Reshaping a nanobody against a bacterial cyclodiphosphate synthase

The starting design is a 124-residue nanobody that sits against a stretch of helix and loop on 2-C-methyl-D-erythritol 2,4-cyclodiphosphate synthase from Spirochaetota. Nothing here was measured: all structures and binding effects are computational predictions.

Target sequence: MYTGLGYDIHKLVRNRKFILGNIEIPYSKGFLAHSDGDVLIHALIDALLGAGGFGDIGSYFPDNDPAYKGIDSSLLLQKTMTMLTNEKYQLINIDATIICQKPKIGTYKDIIKEKLSQLTGLPKERISIKGKTKECMDSAGKGKAVEVFCAVLIKRGE

Starting nanobody: QVQLVESGGGLVQAGGSLRLSCAASRRGILFVIVAWFRQAPGKEREFVAKIYLNGKTTTYGDSVKGRFTISRDNAEYLVYLQMDSLKPEDTAVYYCAAVDKSSESNDESVFDYWGQGTQVTVSS

A model of the two together, with the target as the first chain:
């Protein structure tokens, strides 16, 4: 059994879509990023790469690489899952904490779990999505950014 | 052992069109760059086109620009080369190639995975 911890933060700006867990959530701002800025999927990738001993997301999907400009982050997750499968790793569970002042994500948690289950093959009951605010503290608490911490457990089969 | 498999080659009259397809031997594999190369008899293999994982960033060889279009369907794990306005000089074996990292070079040495090739013959 191997654990991985991932983290990501993206600034919220006007004229960008708010894509979280491959779900577009209606809001006046979205993520400033080289990709689509899906901070939940990016933290998940970071956790998976860490658990597999591959390194971090920036090493595999650099933000200055034209291959990833504007890319749907679910494609990056697919590549990461393939790397794990090629090394005989099996995903066991996901536990993510989303720090987001606005928009409120509570009503989207179930559809996000369903989408992540579809993308990873992991049963929905093995996926935990937790929403937090930072009591209006710092950039995430003041609504200028969204943060995600993500933990995963994987095992190596044969 | 991942191998690439080309399909869609054949015989076509000048001015006609063909669409080539490229897939990995195992479904579900997305490469960072997929490219097409071609080799006419007695000539060196030449770069035709490449497409990055985002499906939008592309590069074409000068001899095919404006006539050929590379595209990819990441949901189906397929890469296509649409060849229009074909000329007899487009007659060659067409190879799909791929690499799992980004590169600005179009040199064949960049690519780690290759298909066996598919024959395209353009009659006058």
């Amino acid at each position: 059994m191997y654990t991985g911890l991932g983290y990501d933060i993206h600034k919220l700006v006007r004229n960008r879509k708010f894509i979280l867990g491959n779900i577009e959530i209606p809001y006046s701002k979205g993520f400033l990023a080289h990709s689509d800025g899906d901070v939940l999927i990016h933290a998940l990738i970071d956790a998976l790469l860490g658990a597999g001993g591959f390194g971090d997301i920036g090493s595999y999907f650099p933000d200055n690489d034209p291959a990833y400009k504007g890319i749907d982050s679910s494609l990056l997750l697919q590549k990461t899952m393939t790397m794990l499968t090629n090394e005989k790793y099996q995903l066991i569970n996901i536990d993510a904490t989303i720090i987001c002042q606005k928009p409120k994500i509570g009503t989207y948690k179930d559809i996000i779990k369903e989408k992540l289950s579809q993308l990873t093959g992991l049963p929905k009951e093995r996926i935990s999505i937790k929403g937090k605010t930072k009591e209006c503290m710092d950039s995430a608490g003041k609504g200028k950014a969204v943060e995600v911490f993500c933990a995963v457990l994987i095992k190596r089969g044969e | 052992q991942v191998q690439l498999v080309e399909s869609g080659g054949g015989l076509v009259q000048a001015g006609g069109s063909l669409r080539l397809s490229c897939a990995a031997s195992r479904r579900g594999i997305l490469f960072v760059i997929v490219a097409w190369f071609r080799q006419a008899p007695g000539k060196e293999r030449e770069f035709v086109a490449k497409i990055y994982l985002n499906g939008k960033t592309t590069t074409y060889g000068d001899s095919v620009k404006g006539r050929f279009t590379i595209s990819r369907d990441n949901a189906e794990y397929l890469v296509y080369l649409q060849m229009d306005s074909l000329k007899p000089e487009d007659t060659a074996v067409y190879y799909c190639a791929a690499v799992d990292k980004s590169s600005e070079s179009n040199d064949e040495s960049v690519f780690d995975y290759w298909g066996q090739g598919t024959q395209v013959t353009v009659s006058s």

Numbering runs sequentially along each chain, without an antibody scheme. In the binder's CDR2, Y52 rests on target P66 and A67, and L53 on target Y68, I71 and K79. Binder N54 hydrogen-bonds to the target backbone at P66, A67 and K69 while lying against A67 and I71, and binder T57 also bonds to the P66 backbone.

In CDR1, L30 meets target Q78 and makes a backbone hydrogen bond to target K79. In CDR3, D100 forms a salt bridge with that lysine, and S102 hydrogen-bonds to target D65. The framework's N74 leans on target L75. Each variant is built on the best design so far, the incumbent, and compared with it.

The first variant combines L30→M, Y52→N, L53→M and S102→A, and is predicted to underperform the starting design by a wide margin. It has no reliable pose to examine. The swaps alter packing in two loops and remove the hydroxyl that bonded to target D65, so none can be blamed alone.

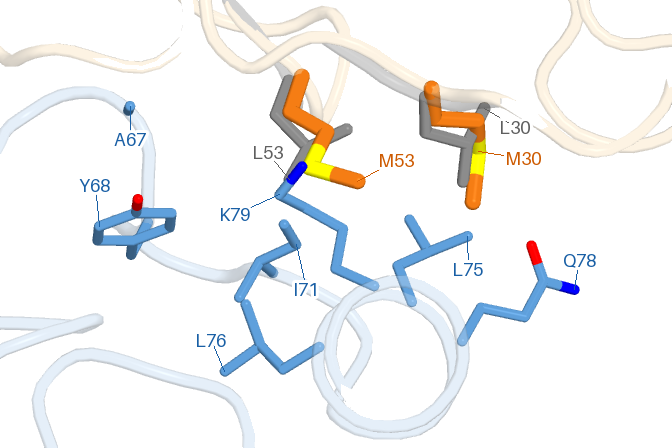
Binder L53→M and L30→M laid onto the earlier pose near target Y68, I71, Q78 and K79, with old side chains gray, new ones orange and target residues blue. Each close-up shows one of several predicted models, with close polar atoms joined by dashes; the description keeps to bonds found in a majority of the models.

After Y52→L, predicted affinity is higher, and this variant becomes the incumbent. Leucine covers target P66 and A67 just as tyrosine did, so the contacts alone do not explain the gain. A compact aliphatic side chain may simply fit these small nonpolar residues better than a bulky phenol.

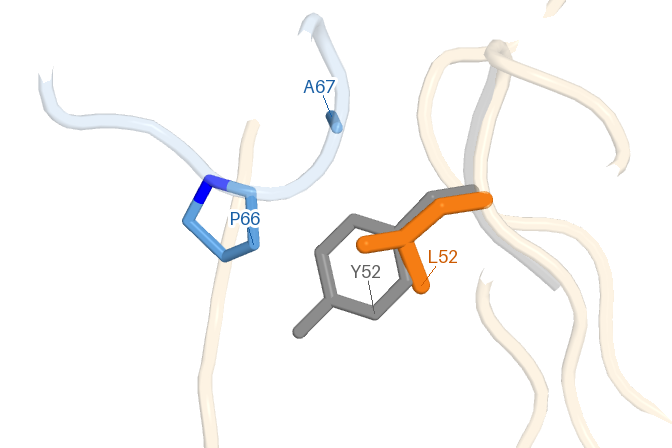
Binder Y52→L beside target P66 and A67.

Putting L52→T, N54→E and S102→D on the binder sends modelled binding far down, with no dependable placement on the target. Glutamate lacks the amide hydrogens that asparagine can offer the target backbone, and aspartate brings negative charge to a position that faced target D65. Either could contribute, as could the smaller residue at 52.

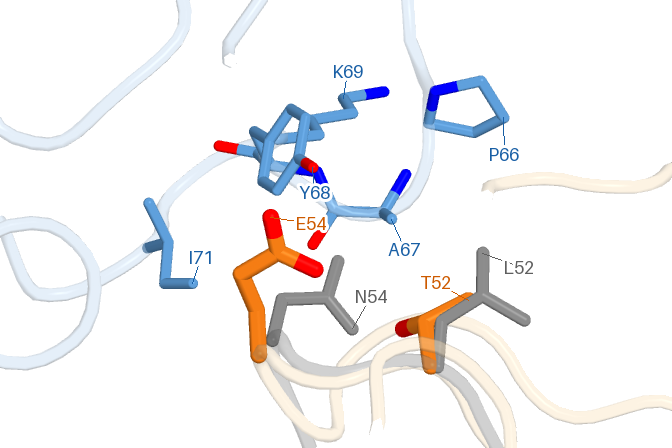
Binder N54→E and L52→T laid onto the earlier pose, with target P66, A67, K69 and I71.

If G28→T is applied, binding is expected to stay about flat. The glycine only grazes target T82, and the threonine makes no lasting contact, which suggests that this position has little hold on the target. The incumbent stays.

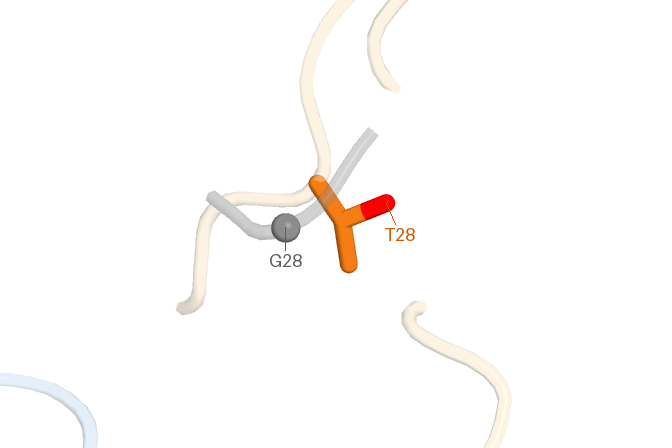
Binder G28→T, with no target residue close enough to draw.

The set L30→F, I33→A and V34→M roughly matches the incumbent in predicted binding and is not kept. In the incumbent, L30 offers only its backbone bond to target K79. Phenylalanine keeps that bond and spreads over target L75, Q78 and K79, while binder positions 33 and 34 stay out of steady contact. Binder Y77, however, loses a hydrogen bond to target Q78, which may offset the added packing.

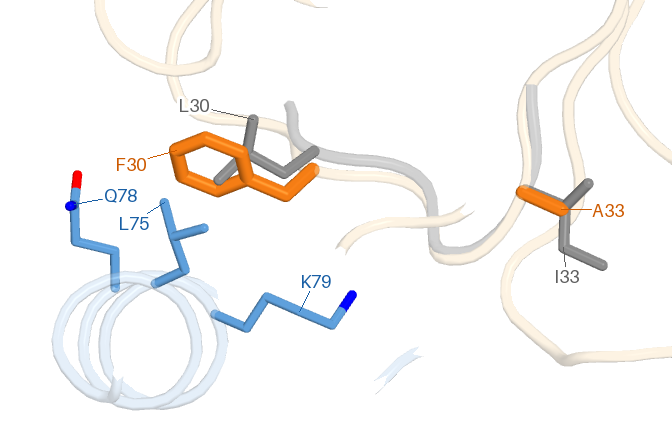
Binder L30→F and I33→A, with target L75, Q78 and K79.

After L30→S, L52→M and N54→T, computed affinity is much lower and the pose is uncertain. Threonine branches close to the main chain and has no amide, so it may be unable to reproduce the bonds from N54 to target P66 and K69. With two leucines replaced as well, that remains an inference.

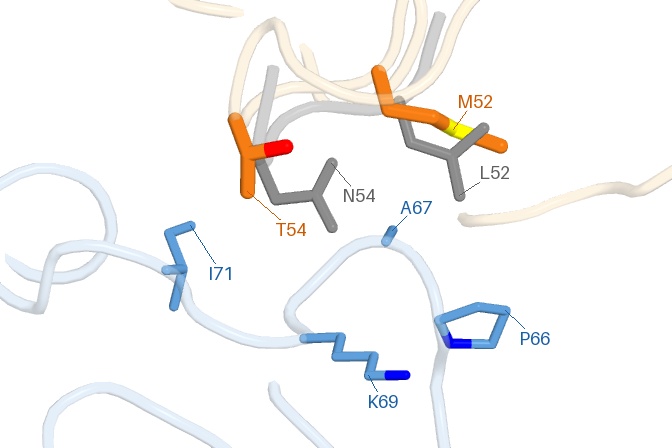
Binder N54→T and L52→M, with target P66, A67, K69 and I71.

With T57→F on the binder, predicted binding is down. The incumbent's threonine only brushes target P66, whereas the ring lies against both P66 and K69. Meanwhile binder L53 loses its contact with target K79, so making room for the ring may disturb the seating of CDR2.

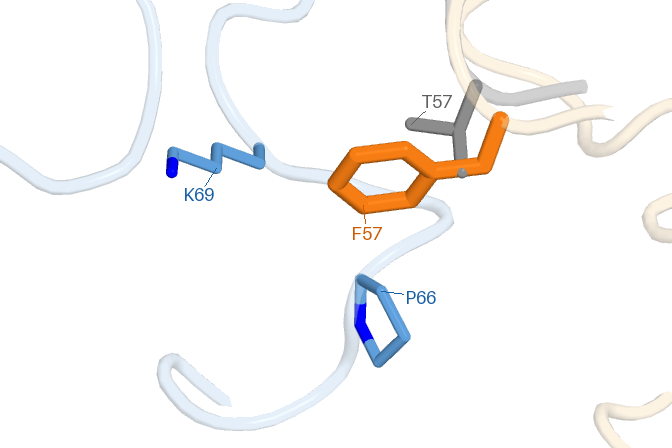
Binder T57→F beside target P66 and K69.

If L52→Y, V99→T, E104→R and V110→E are applied, binding is expected to fall. Tyrosine again covers target P66 and A67, the arginine reaches P66, and binder T57 regains its bond to the P66 backbone. Binder positions 99 and 110 have no stable contact before or after. These contacts do not explain the drop, though it agrees with the earlier preference for leucine at 52.

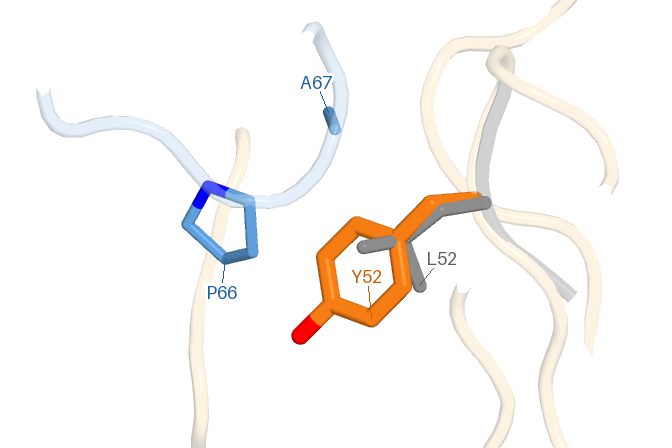
Binder L52→Y beside target P66 and A67.

The single swap V99→S is predicted to roughly match the incumbent and is set aside. Neither valine nor serine engages the target steadily, which may be why a smaller, more polar residue makes so little difference.

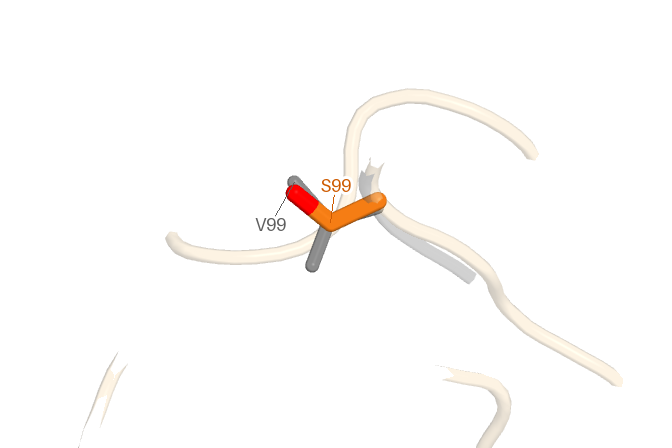
Binder V99→S, with no target residue near enough to show.

After R27→Y, G28→T, I29→F and L30→F, modelled affinity is higher, and all four swaps enter the incumbent. F30 again adds packing on target L75, Q78 and K79. Y27 lightly touches target T82 and N86, where arginine had no steady partner, while T28 and F29 make no lasting contact. The gain comes even though binder L53 lets go of target K79 and binder Y77 loses its bond to target Q78. Aromatic cover of this helix is a plausible cause, but F30 has already appeared in a neutral variant, so the credit belongs to the combination.

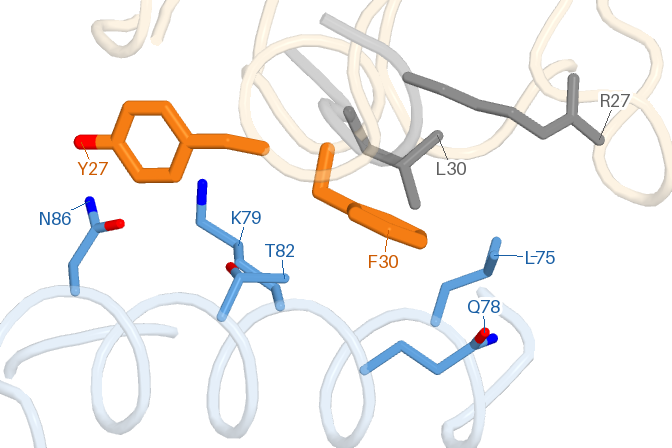
Binder L30→F and R27→Y, with target L75, Q78, K79, T82 and N86.

L53→A on the binder takes predicted binding sharply down. Leucine rests on target I71, whereas alanine only skims target A67, I71 and L75. Binder F30 also loses its packing on target Q78, although binder Y77 recovers its bond there. This swap comes alone, so it is good evidence that position 53 matters, probably because a methyl group cannot fill the nonpolar space beside I71.

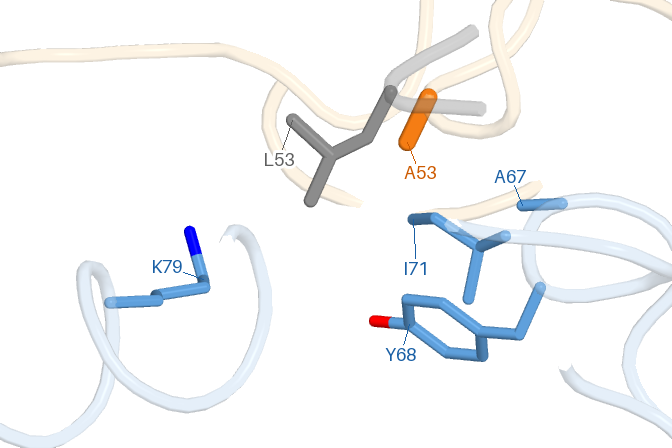
Binder L53→A among target A67, Y68, I71 and K79.

If I33→A, V99→S and S102→G are applied, binding is expected to rise, and this variant becomes the incumbent. Binder positions 33 and 99 remain without steady contact. Glycine gives up the serine's hydrogen bond to target D65, but binder S103 takes it over, and both S103 and E104 settle against target P66. The flexibility of glycine may let CDR3 reseat itself, though the other two swaps could help shape the loop.

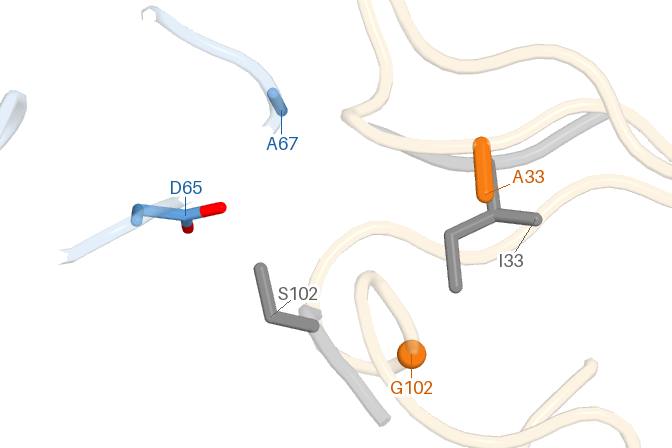
Binder S102→G and I33→A, with target D65 and A67.

The set F30→W, K56→V, D100→S and S103→A greatly underperforms the incumbent in predicted binding and yields no trustworthy pose. It removes the side chains behind the salt bridge from D100 to target K79, the bond from S103 to target D65, and a bond from K56 to the backbone of target G70. It also enlarges the ring at 30. Losing so much polar pairing is a likely cause, but the effects cannot be separated.

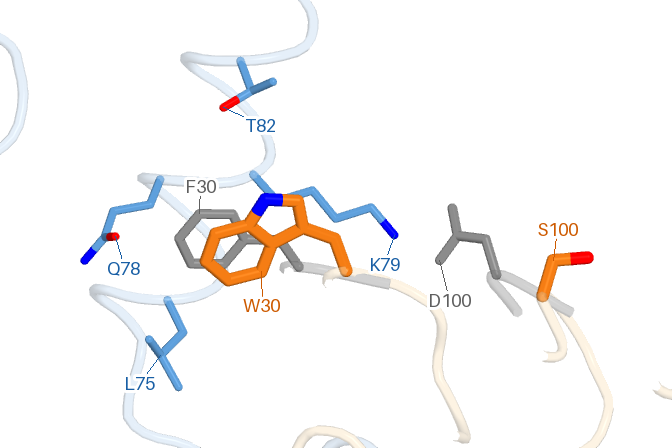
Binder F30→W and D100→S, with target L75, Q78, K79 and T82.

After K56→W alone, predicted affinity is much lower. Tryptophan lies against target G70 without the lysine's hydrogen bond to its backbone, the pose shifts, and binder S103 comes away from target P66. A slender, flexible donor seems to suit this target loop better than a large rigid ring.

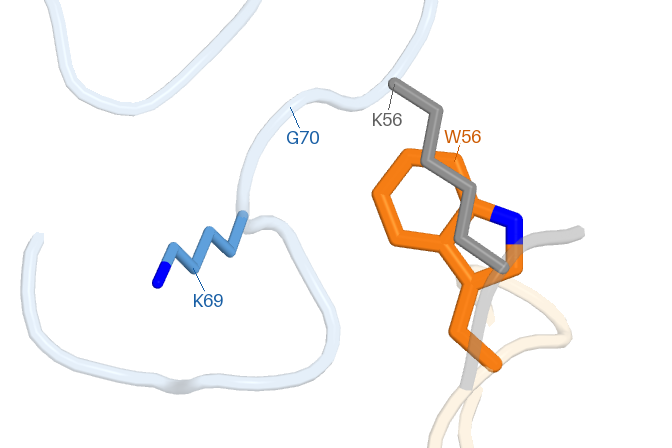
Binder K56→W beside target K69 and G70.

With R26→L, F30→Y, F31→Y and V32→E on the binder, computed binding is down. Positions 26 and 31 keep their faint contacts with target T82 and K79, respectively. The ring at 30 trades target L75 for T82. V32 lay against target A67 and Y68, but glutamate keeps only A67 and brings its negative charge close to target D65. Both repulsion and lost nonpolar packing could be responsible.

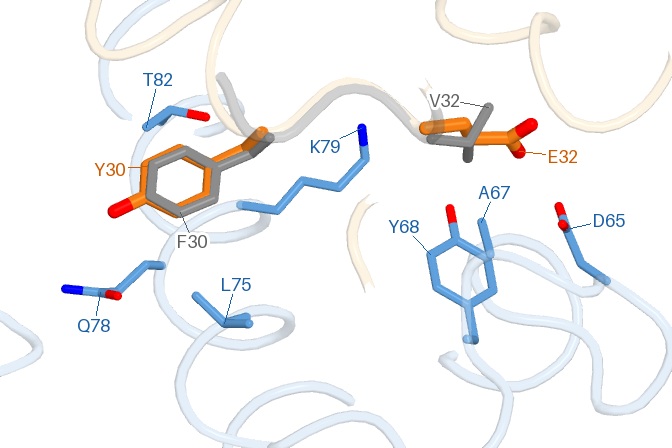
Binder F30→Y and V32→E, with target D65, A67, Y68, L75, Q78, K79 and T82.

If Y27→R, F30→L and L52→Y are applied, binding is expected to drop steeply, and no convincing pose emerges. Each swap restores a starting residue. Together they remove the ring that now rests on target T82, the ring across target L75, Q78 and K79, and the leucine on target P66 and A67. The incumbent appears to depend on these as a group.

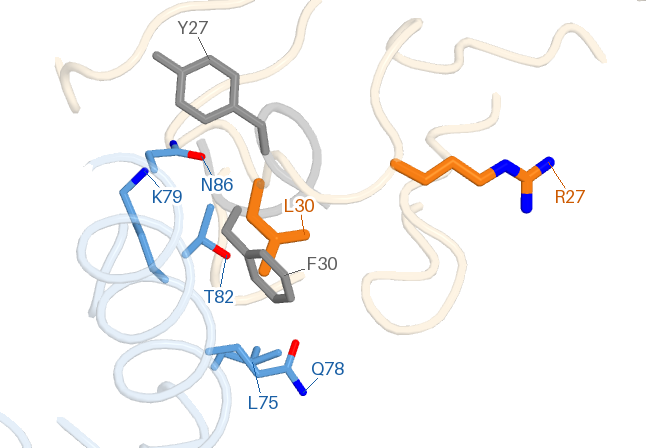
Binder F30→L and Y27→R, with target L75, Q78, K79, T82 and N86.

The set R26→H, F30→E, L53→Q and S103→D is predicted to fall far short of the incumbent, with its placement unresolved. R26 had only a glancing contact with target T82. More likely causes are the polar replacements for the side chains on target L75 and I71, and an acid in place of the serine that bonded to target D65.

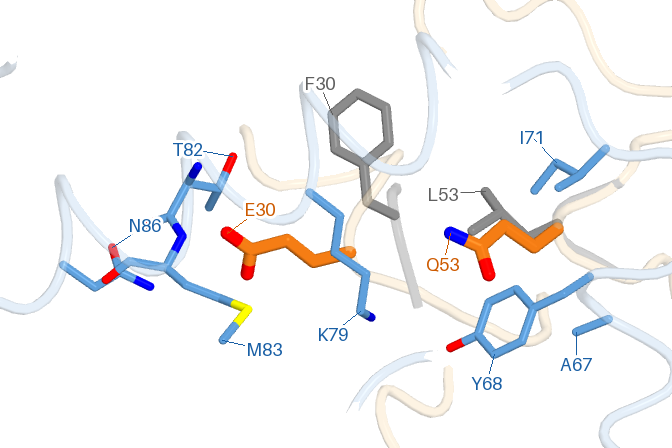
Binder F30→E and L53→Q laid onto the earlier pose, with target Y68, I71, Q78, K79 and T82.

After V32→Y, modelled affinity is lower. Tyrosine keeps target A67 and both touches and hydrogen-bonds to target D65, but gives up target Y68. Binder Y27 gains contact with target N86, yet binder S103 loses its bond to D65, and both L52 and S103 leave target P66. The large ring seems to win its hydrogen bond at its neighbours' expense.

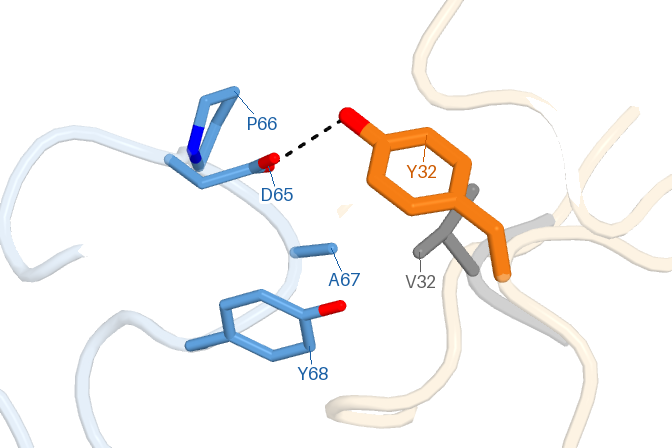
Binder V32→Y among target D65, P66, A67 and Y68.

The best design overall carries R27→Y, G28→T, I29→F, L30→F, I33→A, Y52→L, V99→S and S102→G. It is predicted to bind far better than the start, and its interface is modelled with confidence.

Final nanobody: QVQLVESGGGLVQAGGSLRLSCAASRYTFFFVAVAWFRQAPGKEREFVAKILLNGKTTTYGDSVKGRFTISRDNAEYLVYLQMDSLKPEDTAVYYCAASDKGSESNDESVFDYWGQGTQVTVSS

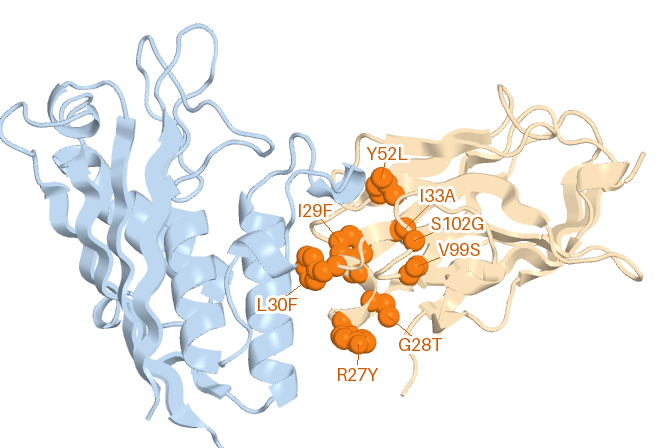
The whole final complex, with the target pale blue, the binder pale orange and side chains that differ from the start as orange spheres.

Against this target, the predictions favor well-fitted nonpolar side chains bordered by specific polar contacts. On the target helix they favor a CDR1 with aromatic residues, F30 across target L75, Q78 and K79 and Y27 on target T82, while framework N74 also meets L75. Nearby they favor aliphatic binder residues: V32 on target A67 and Y68, L52 on target P66 and A67, and especially L53 on target I71.

The favored polar contacts are the amide of binder N54 on the target backbone at P66 and K69, binder K56 on the backbone of target G70, an acid at binder 100 opposite target K79, and binder S103 bonding to target D65 while it and E104 cover target P66. Of these positions, only 56 was changed alone, so the case for the others is less direct.

The predictions disfavor bulky rings at binder positions 32, 52, 56 and 57, and trimming position 53 to alanine. Combined swaps also argue against acids facing target D65 and against replacing the nonpolar residues at binder 30 and 53 with polar ones. Above all, they favor new contacts that leave the main existing ones in place.